The target was the archaeal nascent polypeptide-associated complex protein, a factor that associates with ribosomes and newly made protein chains. Its binding site comprised an exposed β-strand edge, the sheet surfaces on either side of it and a methionine-rich helix near the N-terminus.

Target sequence: MISNRQARRMMEKMGLNVEEIEGVKEVIMQMEGGRMIRVKDPTVYKLRTKEKDIAIYNVMGKEEVAEGEEEFTLSEEDVKLVMEQTGVTRDQAIQALVEAGGDLAAAILKLQQQSGN

Starting binder sequence: PPYSIYVTVTRDDDDDDDDGGPLVRVVVRIRLRDGTVSIFDFEFRDNGTYTLRDVISLALYLFSFFLSLRRRRQ

Computed backbone of the complex, before any changes:
Amino acid sequence: MISNRQARRMMEKMGLNVEEIEGVKEVIMQMEGGRMIRVKDPTVYKLRTKEKDIAIYNVMGKEEVAEGEEEFTLSEEDVKLVMEQTGVTRDQAIQALVEAGGDLAAAILKLQQQSGN
Amino acid sequence: PPYSIYVTVTRDDDDDDDDGGPLVRVVVRIRLRDGTVSIFDFEFRDNGTYTLRDVISLALYLFSFFLSLRRRRQ
């Protein structure tokens, strides 16, 4: 875990300046896999840097989940379990979990059907 | 802690820019107990300058700062 001293040093090297972006009515973030995150009436900050290799935005507000999309998180523990039970690669386990919406049992069953077992 | 943290990492494996490394996007989403979310969207080249751990630590540090700003407005 990085210390506050290390974070402050990182900020000093970046020359971070925080600017509020006014007049933003909505922020829509389209993620891989078709997931969409909406924040209505957000407070948006742009963190300006002197370095050109990093861009940072902060969006604060009430998150809105689009109808018909499920929000889930993959745990490393679940990915390992799928790998152990099915013998597939990490990428295959992740893909199966995504397709099953995070349902561990469904992901395992699907992979076992693909293996003919 | 009174918040949940979600991290999504995306790498562009087609990028071979001379400036170094693939383009990486890290989205750190922090949800508070009242349903408010603070989302940090980082985009940088993975050329050894920043690690994922550095980015997450920076997000948590900045989160404390922005949370302080929000409390002032209340």

The starting design was a 74-residue minibinder. Its third strand paired with the target stretch from Asp53 to Gly61, and its helix lay against the target's N-terminal helix and neighbouring sheet. All structures, and all judgements of whether a mutation strengthened, weakened or preserved binding, came from computation rather than measurement. Each variant was built on the current lead, initially the starting design, and compared with it.

Under Val27Ala, the interface was predicted to become weaker. Val27, on the binder's second strand, had rested against target Met29 and Met31. Alanine has less reach, and in this setting it may have left those methionines poorly covered. The variant could not be placed reliably on the target, so that explanation remained an inference.

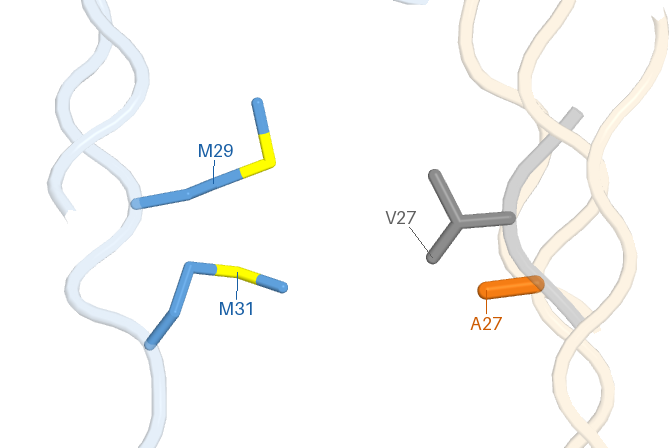
Val27Ala beside target Met29 and Met31, with the old side chain in gray, the new one in orange and target residues in blue. Only one of the repeated predictions is pictured each time, with dashes for its possible hydrogen bonds; the discussion ignores those that don't recur across predictions.

For Glu43Asp, predicted binding stayed about where it was. Position 43, on the binder's third strand, formed a backbone hydrogen bond with target Ala55 both before and after the mutation. A main-chain bond does not directly involve the side chain, which probably explained why a shorter acid was tolerated. The lead was unchanged.

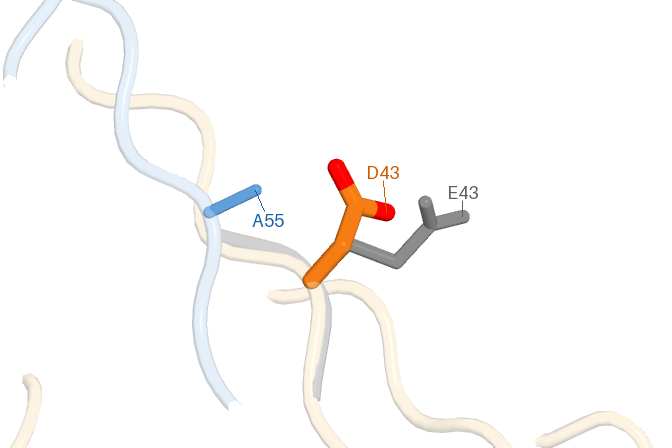
Glu43Asp near target Ala55, with the old binder laid onto the new pose.

Our calculations indicated that Phe40Thr disfavored complex formation. The binder's Phe40 ring had lain against target Asn58, in the middle of the paired strands. Threonine suits a β-strand but offers far less surface, so the loss of bulk was a plausible cause. No dependable model of the complex emerged, and phenylalanine was retained.

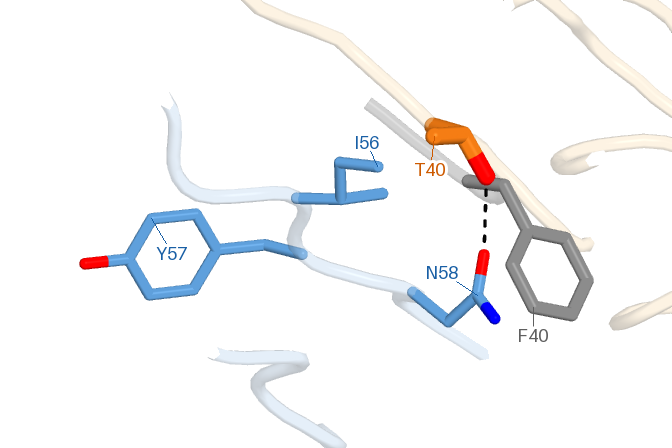
Phe40Thr alongside target Ile56, Tyr57 and Asn58.

With Thr8Ser/Leu58Tyr/Arg73Met, the interface was expected to weaken. In the lead, binder Thr8 on the first strand touched target Met31, Leu58 in the helix nestled among target Met10, Met11 and Met14, and Arg73 only grazed target Thr43. A larger, more polar tyrosine might have fitted badly among the methionines. However, the variant's placement was uncertain, and this comparison could not separate the three mutations.

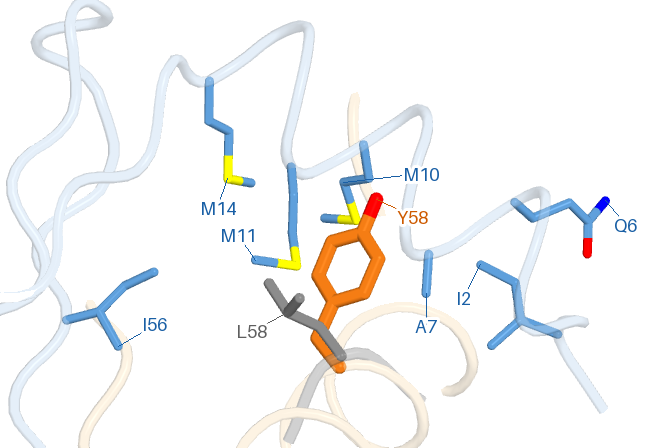
Leu58Tyr near target Met10, Met11 and Met14, with the variant laid onto the earlier design's pose.

Predicted binding went down with Val37Ile/Ser38Ala/Phe65Leu. Binder Val37 had paired through its backbone with target Gly61 and leaned on Glu63. Its neighbour Ser38 had hydrogen-bonded to target Asn58 and touched Met60, while Phe65 in the binder's helix made only marginal contact with target Val18. Alanine could not supply the serine's hydroxyl, but with no trustworthy pose and two accompanying mutations, the cause stayed open.

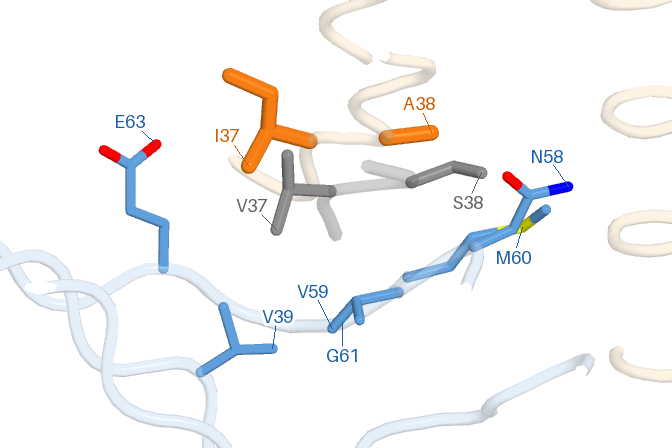
Val37Ile and Ser38Ala near target Asn58, Met60, Gly61 and Glu63.

The calculations suggested that Gly35Ala/Ser38Thr/Phe42Gln made complex formation less favorable. All three positions lay on the binder's third strand. Gly35 had brushed the target from Gly61 to Glu63, Ser38 had bonded to target Asn58, and Phe42 had covered target Ile56. Threonine kept a hydroxyl but added a branch, and glutamine offered a polar amide to a hydrophobic partner. Either change, or the new methyl at position 35, could have disturbed the pairing, and the binding mode was too uncertain to say which.

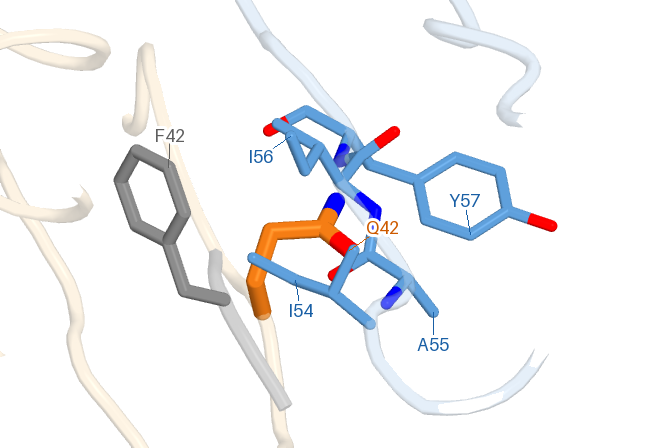
Phe42Gln near target Ile54 and Ile56, with the variant laid onto the earlier design's pose.

Under Arg31Tyr/Phe44Asp/Phe66Lys, the modelled interface became weaker. Arg31 on the binder's second strand had formed a salt bridge with target Glu63, and Phe44 on the third had rested on target Ile54. From the binder's helix, Phe66 had reached target Val18, Tyr45, Leu47 and Asn58. The variant removed the bridging charge and put charges at two largely hydrophobic sites. Each was a plausible liability, but none was isolated, and no reliable pose was found.

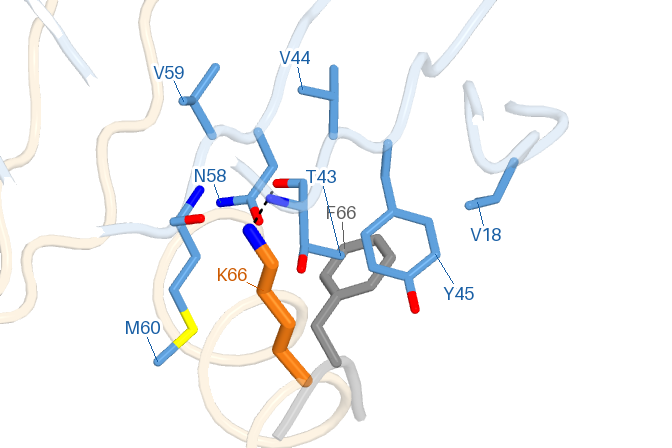
Phe66Lys among target Val18, Tyr45, Asn58 and Met60.

For Ser38Gly, computed binding fell. This mutation on its own removed the binder side chain that had hydrogen-bonded to target Asn58 and contacted Met60, and glycine also tends to loosen a β-strand. The complex could no longer be modelled with confidence. The alanine and threonine variants had also fared worse, albeit with other mutations present, which was consistent with a preference for serine's small, unbranched polar side chain.

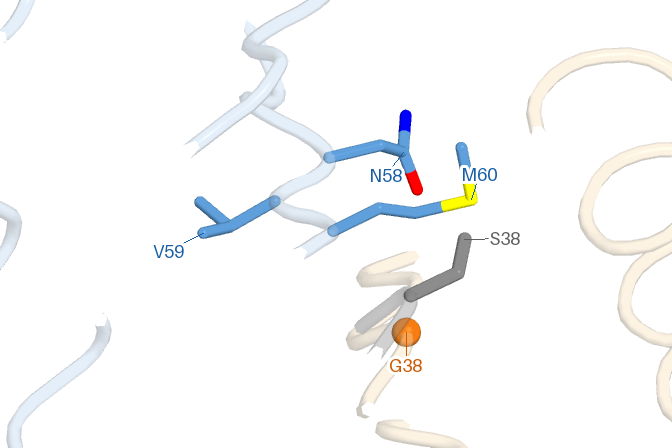
Ser38Gly beside target Asn58, Val59 and Met60.

Our calculations indicated that Asp54Lys worked against complex formation. Asp54, in the binder's helix, had lain against target Met10 with no salt bridge to the target, so its contacts did not explain the result. The target's helix carried several basic residues that might have repelled a lysine, but without a dependable pose this was speculation. Aspartate stayed.

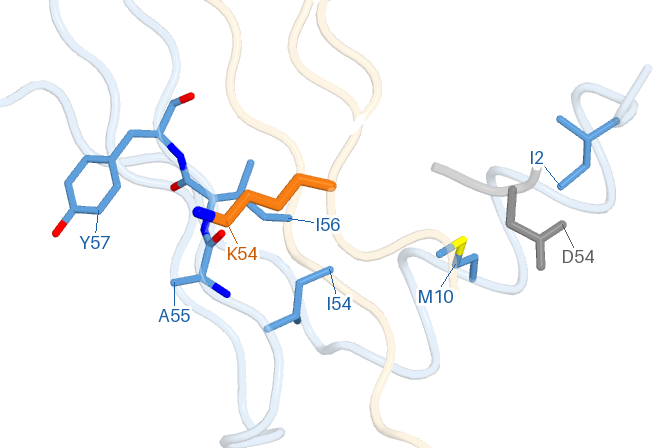
Asp54Lys near target Ile2 and Met10, with the variant laid onto the earlier design's pose.

With Thr8Ser alone, the interface was predicted to be neither stronger nor weaker. Losing the methyl group reduced binder position 8 from a firm contact with target Met31 to a light touch on Met31 and Arg35, while binder Val7 gained a contact with target Val98. The mutation was not adopted. Its neutrality suggested that the earlier drop with Thr8Ser/Leu58Tyr/Arg73Met owed more to one or both of the helix mutations.

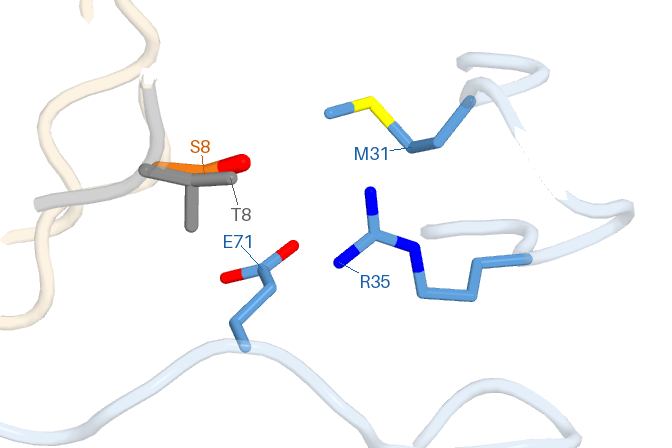
Thr8Ser near target Met31 and Arg35, with the old binder laid onto the new pose.

Predicted binding held roughly steady with Arg29Phe. Arg29, on the binder's second strand, had formed salt bridges with target Glu63 and Glu71 and lain against Ile37, but it also sat close to the like-charged target Arg35. Phenylalanine kept the Ile37 contact and gave up both the attraction and the repulsion, which may have roughly cancelled. Binder Asp41 also lost contact with target Met29. The lead kept its arginine.

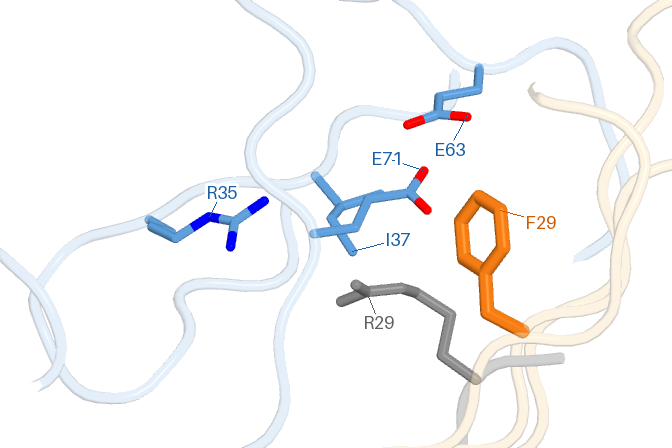
Arg29Phe among target Arg35, Ile37, Glu63 and Glu71.

According to the calculations, Thr36Ile/Asp41Asn/Leu62Asn disfavored the complex. On the binder's third strand, Thr36 had touched target Gly61, and Asp41 had contacted target Met29 while pairing with the backbone of Tyr57. Leu62 in the binder's helix had sat against target Met11 and Leu47, nonpolar partners that would probably suit asparagine poorly. The variant had no convincing placement, and the loss could not be assigned to any one mutation.

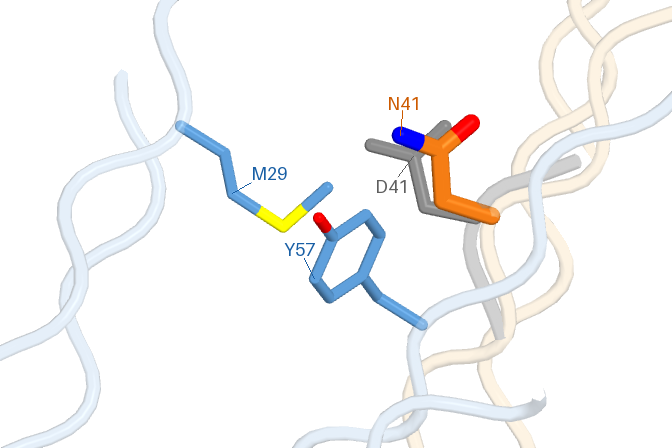
Asp41Asn near target Met29 and Tyr57, with the variant laid onto the earlier design's pose.

Under Asp41Phe, the interface was predicted to become much stronger. Binder position 41 kept its backbone hydrogen bond with target Tyr57, and the new ring now lay against that tyrosine, although the Met29 contact was lost. Elsewhere, binder Tyr50 gained a hydrogen bond and close contact with target Asp53, while binder Arg29 lost its bridge to target Glu71 and Thr36 left target Gly61. The likely benefit was an aromatic ring replacing a charge on a hydrophobic part of the sheet, something the polar asparagine tried earlier could not provide. This variant became the current lead.

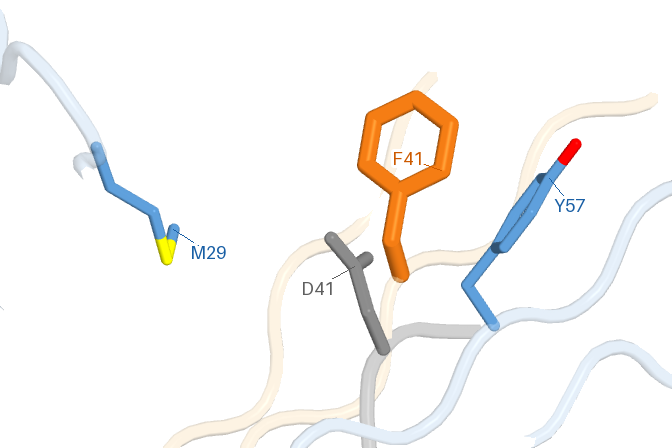
Asp41Phe beside target Met29 and Tyr57.

For Ser64Pro, predicted binding went up. Ser64 in the binder's helix had made no consistent target contact, and proline only skimmed target Ile2. The larger differences lay elsewhere: binder Val37, Leu67 and Leu69 gained contacts with target Val39, Met60 and Tyr45, respectively. Binder Ile39 lost a hydrogen bond to target Asn58, and Leu62 lost contact with target Leu47. Proline usually bends or disrupts a helix, so it may have reseated this one, though its own contact did not explain the gain. Ser64Pro was carried forward with Asp41Phe.

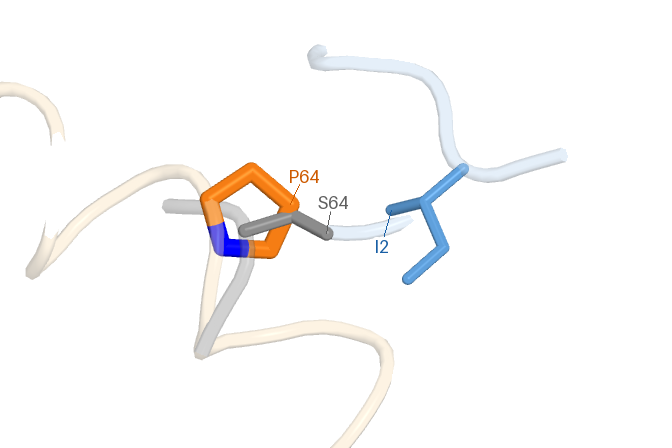
Ser64Pro near target Ile2.

Our calculations indicated that Phe42Asp strongly disfavored complex formation. The aspartate still touched target Ile56, as the phenylalanine had, but the binder shifted on the target. Binder Glu43 lost its backbone bond with target Ala55, Phe44 came away from target Ile54, and Thr36 lost a hydrogen bond to target Lys62. A charge against isoleucine apparently unsettled the strand pairing well beyond the mutated site. The earlier variant containing Phe42Gln fitted the same preference for a hydrophobic residue, and the lead kept Phe42.

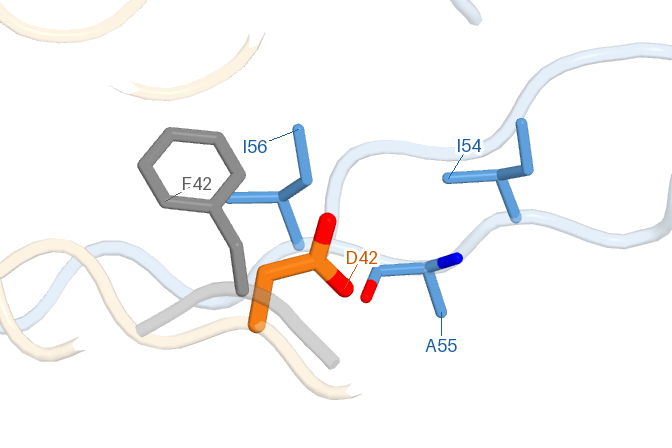
Phe42Asp beside target Ile54, Ala55 and Ile56, with the old binder laid onto the new pose.

With Val27Ala/Leu69Arg/Arg70Tyr, the interface was expected to strengthen. In the binder's helix, Arg69 hydrogen-bonded to target Tyr45, where leucine had simply rested. Arg70 had formed a salt bridge with target Asp41 and hydrogen bonds to the backbone of Asp41 and Met60. Tyr70 gave these up, kept the contact with Met60 and extended it to Gly61. Binder Val37 and Phe63 lost contacts with target Val39 and Met60, respectively.

On the sheet, binder Ala27 only just reached target Met29, while binder Phe41 gained contacts with target Val27, Met29 and Val59. Val27Ala had been unfavorable when position 41 was aspartate, so the ring may now have filled the space that valine vacated. Alternatively, the helix mutations may have outweighed a continuing cost. No mutation could be credited alone, and all three were carried forward.

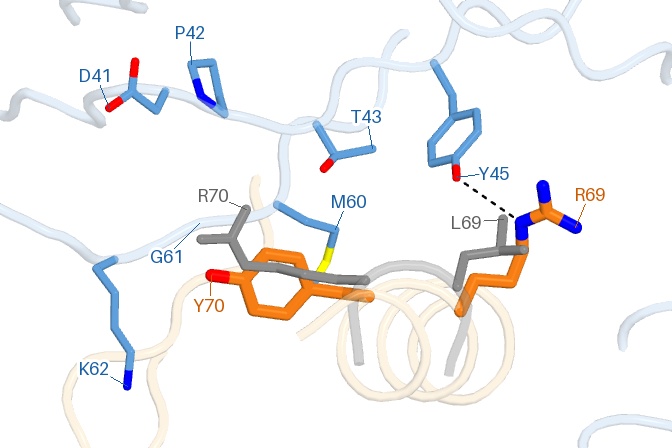
Leu69Arg and Arg70Tyr near target Asp41, Tyr45, Met60 and Gly61.

The best design overall was therefore Val27Ala/Asp41Phe/Ser64Pro/Leu69Arg/Arg70Tyr. Its predicted binding was far better than that of the starting design, and its interface was modelled with confidence.

Final binder sequence: PPYSIYVTVTRDDDDDDDDGGPLVRVAVRIRLRDGTVSIFFFEFRDNGTYTLRDVISLALYLFPFFLSRYRRRQ

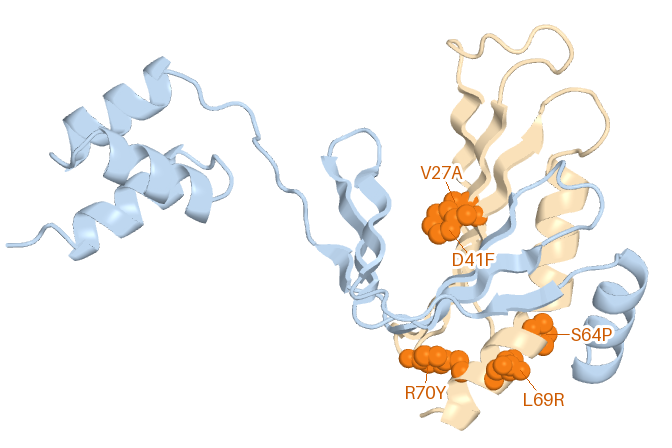
The whole final complex, with the target in pale blue, the binder in pale orange and side chains that differ from the start as orange spheres.

The predictions favored a binder that extended the target's sheet, with backbone bonds from binder positions 35, 37, 39, 41 and 43 to target Glu63, Gly61, Val59, Tyr57 and Ala55. Along that strand, they favored large hydrophobic side chains, most clearly phenylalanine at binder position 41 against target Tyr57 and at position 42 against target Ile56. Binder Phe40 and a small hydrogen-bonding Ser38 suited target Asn58. In the binder's helix, the best model used Leu58, Tyr61, Leu62 and Phe65 to cover the target's methionine-rich helix, and Phe66 to cover the patch around target Val18, Tyr45 and Leu47, though none was tested alone. Pro64 was favored, as was the combination of Ala27, Arg69 and Tyr70 once Phe41 and Pro64 were present.

Binder positions 8, 29 and 43 tolerated the substitutions tried. The predictions argued against an acid at binder position 41 or 42, threonine at 40, glycine at 38, lysine at 54, and trimming Val27 in the starting design. Charge appeared best placed at the rim, where binder Arg31, Asp34 and Arg73 met target Glu63, Lys62 and Glu20, leaving the centre of the interface to backbone pairing and hydrophobic contact.